# Side-chain requirements of a nanobody interface with a BolA/IbaG protein

The site studied here, on a BolA/IbaG family iron-sulfur metabolism protein, posed a problem of mixed chemistry. Its largely helical surface placed aliphatic and aromatic side chains beside both basic and acidic ones, so a binder had to cover nonpolar surface while accommodating neighboring charges. All structures and binding outcomes described here were computed by a predictive model, and none was measured experimentally.

Target sequence: MTPVEITALIRRALPDAHVEAFDRTGTHDHYNLKIISKGFAGLAPLDRHRLVYKALGEALDDGRLHAVELITQTPDVM

Starting nanobody (VHH) sequence: QVQLQESGGGLVQAGGSLRLSCAASGTSIRNYPAGWYRQAPGKERELVASILTDGETDYADSVKGRFTISRDNAKNTVYLQMNSLKPEDTAVYYCAVLPTGPSGGRAGDDYWGQGTQVTVSS

Here is the predicted structure of the unmutated complex.
């Protein structure tokens, strides 16, 4: 699964998301993701992570993604 | 299937301590984000403590400095150490674990325990 495809899934839940994807293993299924979105405002870090894992849920469940590690941030300018 | 069993609740006097345990069976919860929630009668369930994949923790303002979340991956268990307990901490406490990979199609859907009662008397 490519970073463009990952970004598209995340943007279904977070339309403004900026996604930086690093392929940890070179196998296109293990990523470190940094996600910046206004949609994280007012959410505890666990709730931010839940939102992203729900957005990626089909890909995680069917094996297109095996593991993702998340950094979730609000933008500097709201 | 993953099952979560909470324990360690009970009746305690104000100023006392309790340690809650949330033992998982059926799969490893290593590195899954987890949280402790509480619900008092007539109130909405609130998140009081969470631990993320990398071990970073977060706490509600009402419990900061008194409660500590931790996990022991070898025991497949998440803990909540509760110190300096107050009557307003009285609630049913729930453990939740957020699966982050394939677990029977549950990625992004938390597993929940049945809850354990904590009662703090004055």
């Amino acid at each position: 699964m490519t970073p463009v495809e990952i970004t598209a899934l995340i943007r279904r839940a977070l339309p403004d998301a900026h996604v930086e994807a690093f392929d940890r293993t070179g196998t296109h299924d293990h990523y470190n993701l940094k996600i910046i979105s206004k949609g994280f405002a007012g959410l505890a870090p666990l709730d931010r992570h839940r939102l992203v894992y729900k957005a990626l849920g089909e890909a995680l469940d069917d094996g297109r993604l095996h593991a993702v590690e998340l950094i979730t941030q609000t933008p500097d300018v709201m | 299937q993953v099952q979560l069993q909470e324990s360690g609740g009970g009746l305690v006097q104000a100023g006392g301590s309790l340690r809650l345990s949330c033992a998982a069976s059926g799969t490893s919860i290593r590195n899954y984000p987890a949280g402790w929630y509480r619900q008092a009668p007539g109130k909405e369930r609130e998140l009081v403590a969470s631990i993320l994949t990398d071990g970073e923790t977060d706490y509600a303002d009402s419990v900061k400095g008194r409660f500590t979340i931790s996990r022991d991956n070898a025991k497949n268990t998440v803990y909540l150490q509760m110190n300096s307990l107050k009557p307003e901490d009285t609630a049913v406490y729930y453990c939740a674990v957020l699966p982050t990979g394939p677990s029977g199609g549950r990625a992004g859907d938390d597993y929940w325990g049945q809850g354990t009662q904590v009662t703090v008397s004055s």

Residues were numbered sequentially along each chain, without an antibody numbering scheme. Each mutant was built on the best design so far, the incumbent, and compared with it.

In the starting model, the nanobody's framework Leu47 and CDR2 residues Ser50, Leu52 and Asp58 covered a target patch formed by Pro45, Leu46 and His49. Framework Tyr37 hydrogen-bonded to target Arg50, and CDR3 ran along the target from His49 to Asp61.

## The Leu46 patch and the surrounding loops

With Pro33→Phe + Leu52→Thr + Leu98→Ile + Pro102→Met applied, predicted binding fell sharply. In the incumbent, Leu52 had rested against target Pro45, Leu46 and His49, and CDR3 Leu98 against His49 and Arg50. Pro33 in CDR1 had only grazed target Leu46, as Pro102 in CDR3 had grazed Leu60, Asp61 and His66. The mutant could not be placed reliably on the target. Reshaping two packing side chains and removing two backbone-restraining prolines were both plausible causes, but no substitution could be blamed individually.

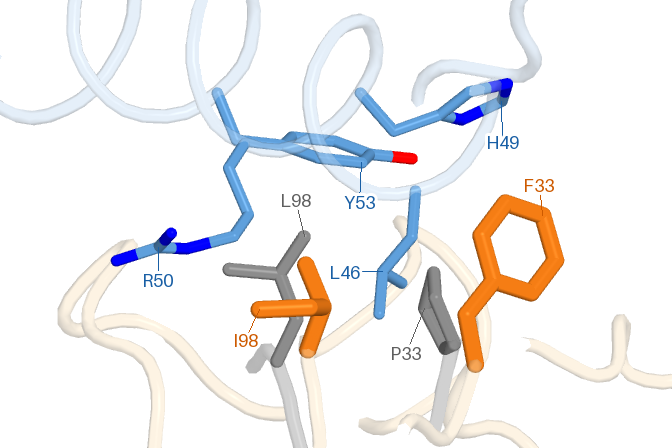
Leu98→Ile and Pro33→Phe near target Leu46, His49, Arg50 and Tyr53, with old side chains in gray, new ones in orange and target residues in blue. Dashes in these pictures mark polar contacts in a single prediction; a bond that most other predictions lack is treated as absent in the text.

Carrying Thr100→Tyr + Arg106→Leu + Ala107→Gly + Gly108→Ala in CDR3, the nanobody was predicted to bind less readily. Tyr100 kept the threonine's contact with target Tyr53 and also reached Leu60, while Leu106 lost the arginine's marginal contact with Asp61. Ala107 had packed against target Gly57 and Leu60 and formed a backbone hydrogen bond to Asp61, and the Gly108 backbone had bonded to Lys54. Their replacements merely brushed Asp61, and the pose shifted. The added aromatic contact apparently did not offset the other changes.

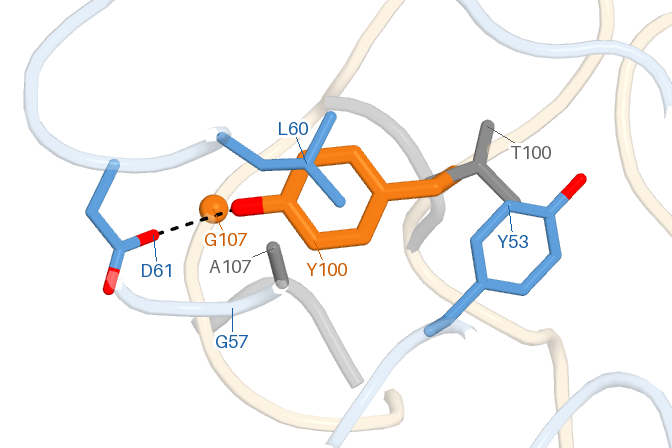
Thr100→Tyr and Ala107→Gly beside target Tyr53, Gly57, Leu60 and Asp61.

Modeling suggested that, upon Asn31→Leu, the nanobody lost affinity for the target. Neither side chain at this CDR1 position touched the target consistently, so the contacts did not explain the loss.

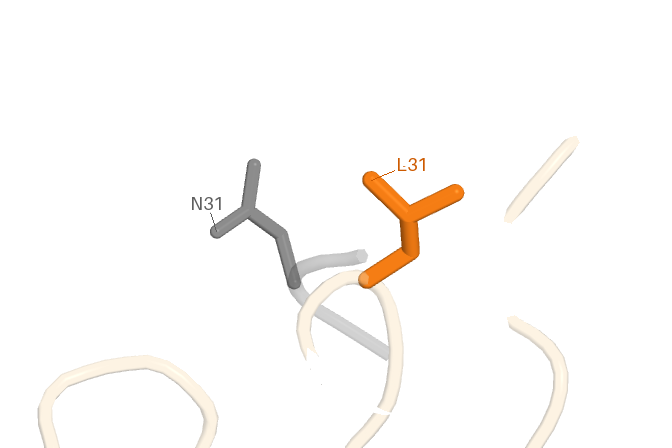
Asn31→Leu, with no target residue close enough to be drawn.

With Gly108→Leu in place, binding was predicted to be greatly reduced. The glycine had brought the CDR3 backbone within hydrogen-bonding distance of target Lys54, whereas the mutant yielded no dependable pose. Glycine permits close approach and backbone angles that other residues disfavor, and leucine may have compromised either.

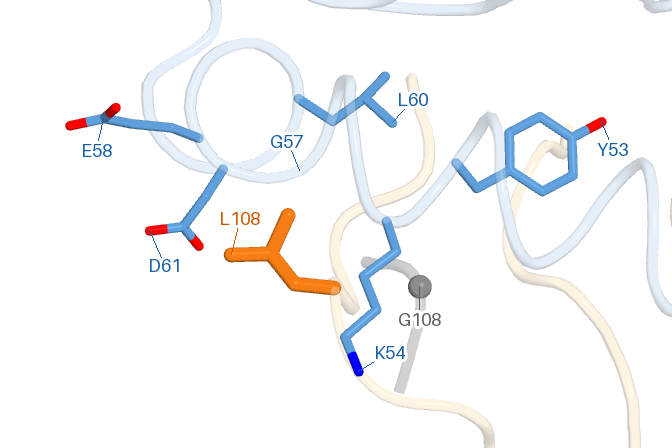
Gly108→Leu near target Tyr53, Lys54, Gly57 and Leu60.

Bearing Ser50→Met, the nanobody was expected to bind far less readily. The small CDR2 serine had lain directly against target Leu46, and with methionine the model found no convincing complex. Although methionine is chemically suited to a leucine neighbor, there was probably too little room for it. The starting design remained the incumbent.

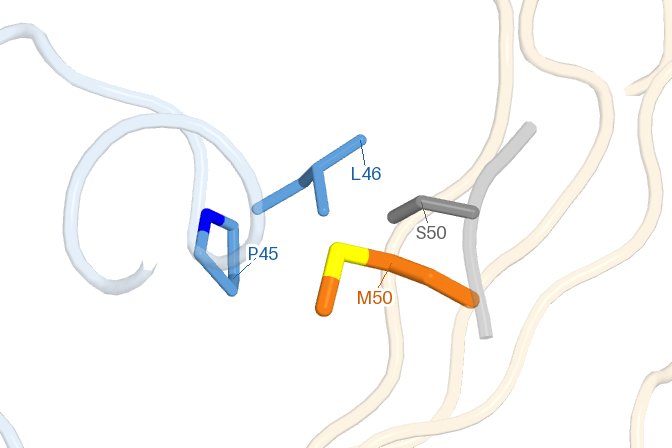
Ser50→Met next to target Pro45 and Leu46.

## CDR3 along the Arg50–Asp61 stretch

Modeling indicated that, upon Pro99→Arg + Ser103→Arg + Arg106→Gly + Asp110→Leu, the nanobody gained affinity. Positions 99 and 103 had made no persistent target contact. Arg99 now grazed target Tyr53, and Arg103 formed a backbone-to-backbone hydrogen bond with Leu60. Gly106 brushed Asp61, as the arginine had. Leu110 gave up the aspartate's salt bridge to target Arg50 but still packed against that residue, whose long side chain offers nonpolar surface as well as charge.

Elsewhere, the nanobody's Tyr37 exchanged its hydrogen bond to target Arg50 for packing on Leu46, while Leu52 lost contact with Leu46. Pro102 settled against target His66, and the backbone hydrogen bond to Asp61 passed from Ala107 to Gly105. The gain may have reflected a better-seated CDR3, but it could not be assigned to any one substitution. All four were carried forward in the new incumbent.

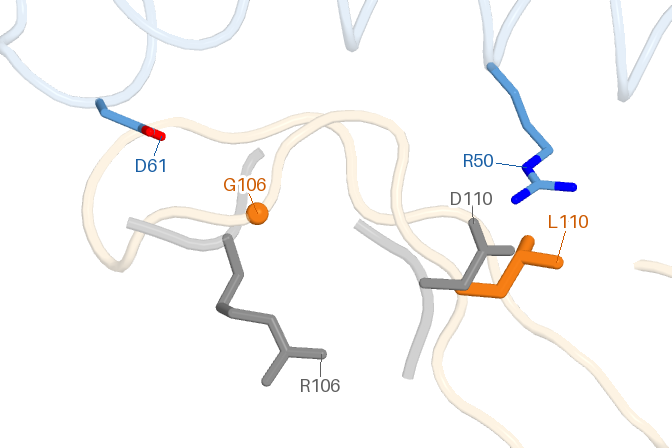
Asp110→Leu and Arg106→Gly with target Arg50 and Asp61.

With Asp109→Ser applied, predicted binding was essentially maintained. The CDR3 aspartate had formed a salt bridge with target Lys54, whereas serine made no lasting contact. The ion pair apparently contributed little, as is common when such pairs compete with water. The incumbent, with Asp109, was kept.

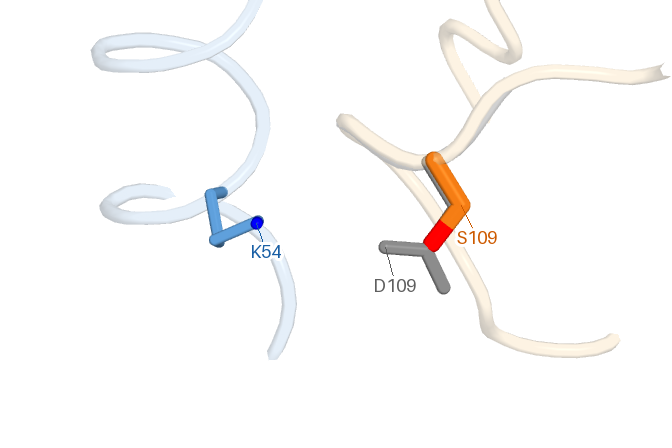
Asp109→Ser opposite target Lys54.

Carrying Gly108→Val, the nanobody was predicted to bind much less readily. In this incumbent the Gly108 backbone bonded to target Arg50 rather than Lys54, and the valine mutant had no reliable pose. Leucine and valine had thus given the same result in different CDR3 backgrounds, suggesting that the position depended on glycine's small size or conformational freedom.

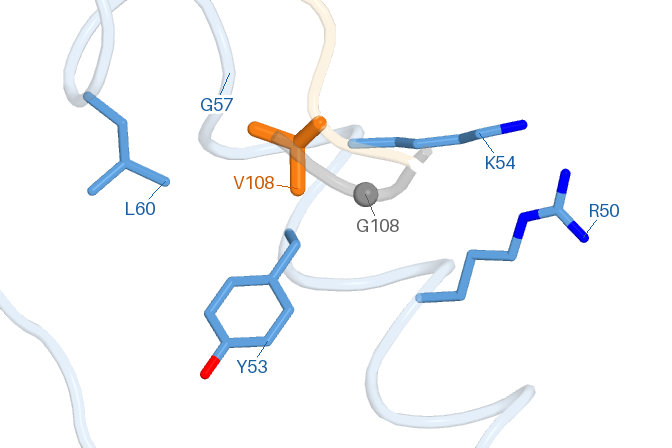
Gly108→Val amid target Arg50, Tyr53, Lys54, Gly57 and Leu60.

## Positions facing Leu46 and Lys54

Modeling suggested that, upon Gly35→Thr, the nanobody lost much of its affinity. The CDR1 glycine had only skimmed target Leu46. Threonine packed against it, but the pose shifted, and the nanobody's Tyr37, Leu47 and Ser50 all lost their contacts with that leucine. Glu56 in CDR2 gained packing on target Pro45 and a salt bridge to Arg48, evidently without compensating. The glycine had probably left open the space that Leu46 occupied among these residues.

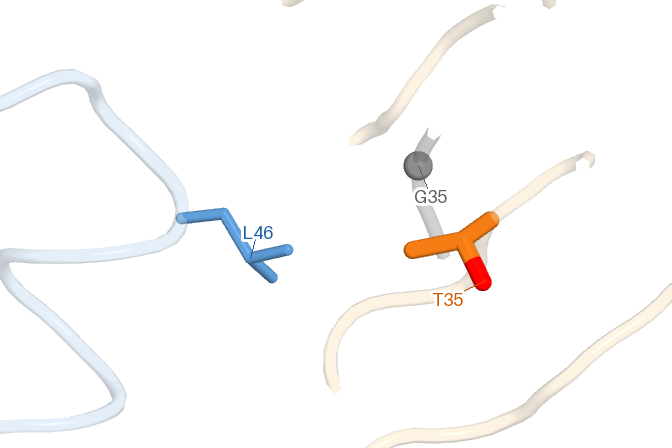
Gly35→Thr beside target Leu46.

With Asp109→Gly introduced, binding was predicted to drop steeply. The salt bridge to target Lys54 was no longer possible, and no trustworthy pose emerged. Loss of the charge was an unlikely explanation by itself, because serine had been tolerated. More plausibly, a second glycine next to Gly108 left this part of CDR3 too flexible.

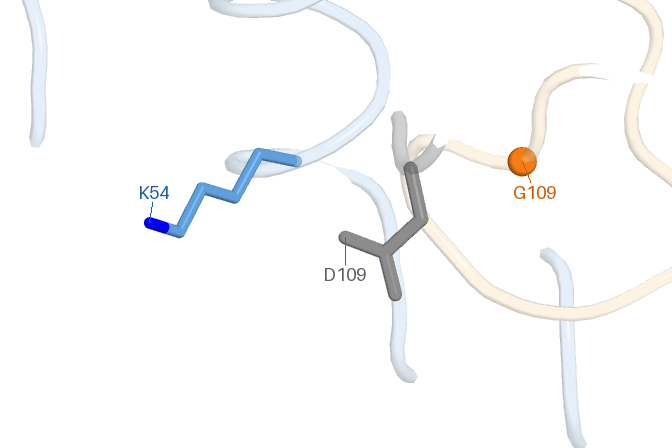
Asp109→Gly opposite target Lys54.

## CDR1 at the periphery

Bearing Ile29→Arg, the nanobody was expected to bind more readily. Neither isoleucine nor arginine contacted the target steadily. Elsewhere, Leu52 regained its packing on target Leu46, Thr53 in CDR2 formed a hydrogen bond to target Glu69, and Ala107 lost contact with Leu60. Any benefit appeared to be indirect, perhaps acting through loop conformation or overall charge. This mutant became the incumbent.

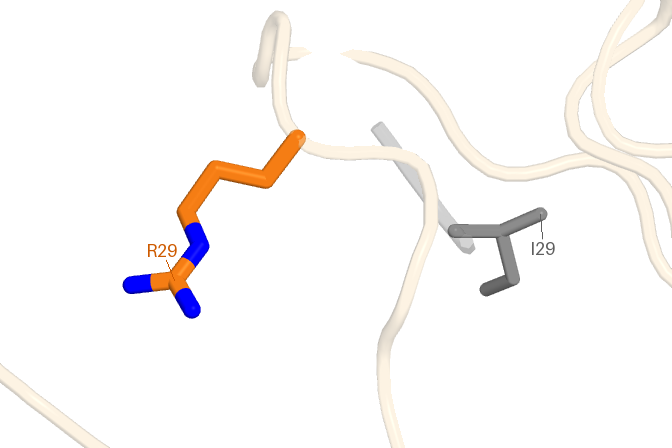
Ile29→Arg, with the previous binder laid onto the new pose and no target residue near enough to be drawn.

Modeling indicated that, upon Tyr32→Arg, the nanobody gained affinity. This position also made no sustained target contact before or after substitution. The newly acquired contacts of Leu52 with target Leu46 and of Thr53 with target Glu69 both disappeared, suggesting that neither was essential. The contacts did not account for the improvement. Arg32 joined Arg29 in the new incumbent.

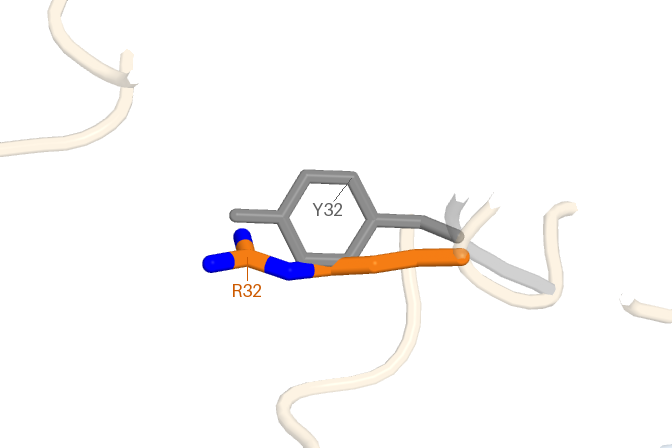
Tyr32→Arg, with no target residue within drawing range.

## CDR3 from Lys54 to His66

With Arg103→Ser applied, restoring the starting residue, predicted binding was reduced. Arg103 had formed a backbone-to-backbone hydrogen bond with target Leu60 and had also bonded to the backbone of Asp61, whereas serine held no stable contact. The Gly105 hydrogen bond to target Asp61 was lost as well, and Ala107 moved its packing from Tyr53 to Leu60. This reversion isolated one of the four earlier CDR3 substitutions and showed that it contributed in the present background. Arginine probably anchored the loop at the helix end, where exposed carbonyl groups favor a cationic hydrogen-bond donor.

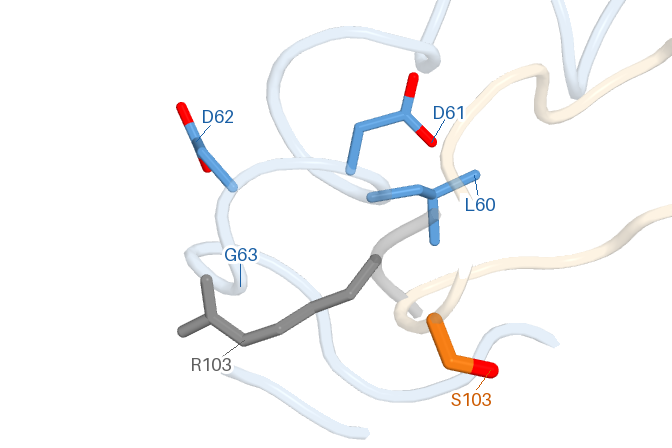
Arg103→Ser near target Leu60, Asp61, Asp62 and Gly63.

Carrying Asp109→Ser, now alongside the CDR1 arginines, the nanobody was predicted to bind about as before. The salt bridge to target Lys54 again disappeared, and serine only grazed Arg50. Agreement between the two backgrounds strengthened the inference that this charge was dispensable. Asp109 nevertheless stayed, as the mutant offered no clear advantage.

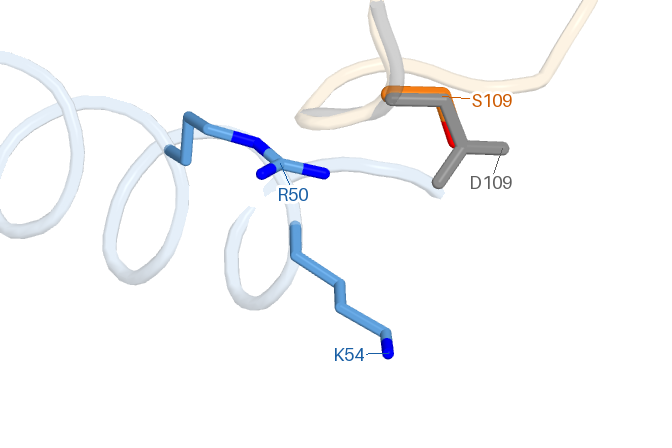
Asp109→Ser with target Arg50 and Lys54.

Modeling suggested that, upon Ala107→Tyr, the nanobody suffered a large loss of affinity. Alanine had packed against target Tyr53, and tyrosine extended this contact to Gly57, Leu60 and Asp61. However, Pro102 left target His66, and Arg103 lost its backbone pairing with Leu60. The ring appeared to gain its own contacts by displacing the loop's other anchors.

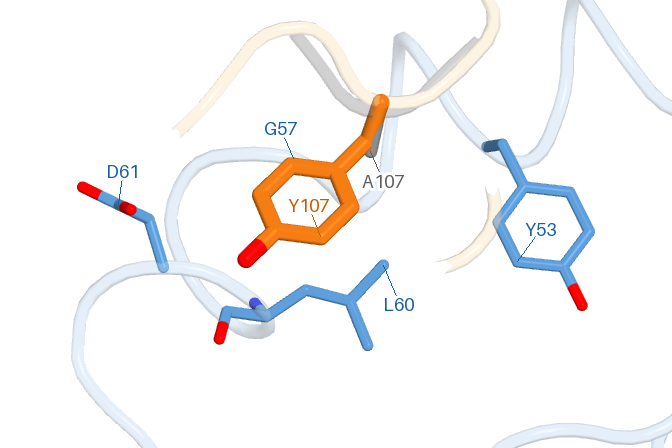
Ala107→Tyr against target Tyr53, Gly57, Leu60 and Asp61.

## The Pro45 edge and adjoining loops

With Ala34→Tyr + Leu52→Gln + Glu56→Val + Gly108→Glu applied, predicted binding was severely reduced. In the incumbent, Ala34 in CDR1 had grazed target Leu46 and Glu56 had grazed Pro45. Leu52 had packed against Pro45 and His49, and the Gly108 backbone had bonded to Arg50. The mutant could not be positioned with confidence. Given the earlier results, replacing Gly108 might have been sufficient, leaving the effects of the other substitutions unresolved.

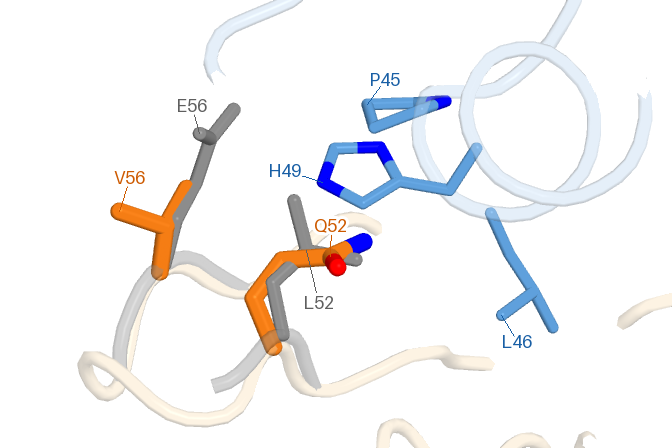
Leu52→Gln and Glu56→Val near target Pro45, Leu46 and His49, with the mutant laid onto the earlier design's pose.

## Requirements of the site

The best design carried Ile29→Arg + Tyr32→Arg + Pro99→Arg + Ser103→Arg + Arg106→Gly + Asp110→Leu. It was predicted to bind far better than the starting nanobody, and its interface was modeled with confidence.

Final sequence: QVQLQESGGGLVQAGGSLRLSCAASGTSRRNRPAGWYRQAPGKERELVASILTDGETDYADSVKGRFTISRDNAKNTVYLQMNSLKPEDTAVYYCAVLRTGPRGGGAGDLYWGQGTQVTVSS

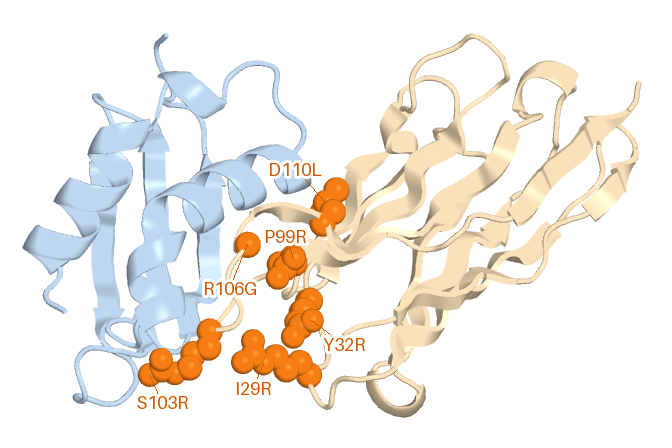
The final complex, with the target in pale blue, the nanobody in pale orange and side chains that differ from the start as orange spheres.

The predictions favored a close-fitting, largely nonpolar seat for target Leu46, formed by the nanobody's Tyr37, Leu47, Ser50 and Leu98, with position 35 left as glycine and position 50 kept small. Leu52 and Asp58 covered target Pro45, Leu52 and Leu98 met His49, and Leu98, Thr100 and Ala107 packed against Tyr53. Of these, positions 52, 98 and 100 were varied only in combination and 37, 47 and 58 not at all, so their preferences remained uncertain.

In CDR3, the predictions favored arginine at 103 to engage the target backbone at Leu60 and Asp61, supported by Gly105 at Asp61 and Pro102 at His66. They also favored a small residue at 107 and glycine at 108. Salt bridges appeared less important: the best design packed Leu110 against target Arg50, and position 109 accepted aspartate or serine opposite Lys54. Away from the interface, arginine was preferred at 29 and 32, and asparagine over leucine at 31, for reasons the contacts did not reveal. The changes most clearly disfavored were glycine at 109 and added bulk at 35, 50, 107 or 108, even where the larger side chain made new contacts.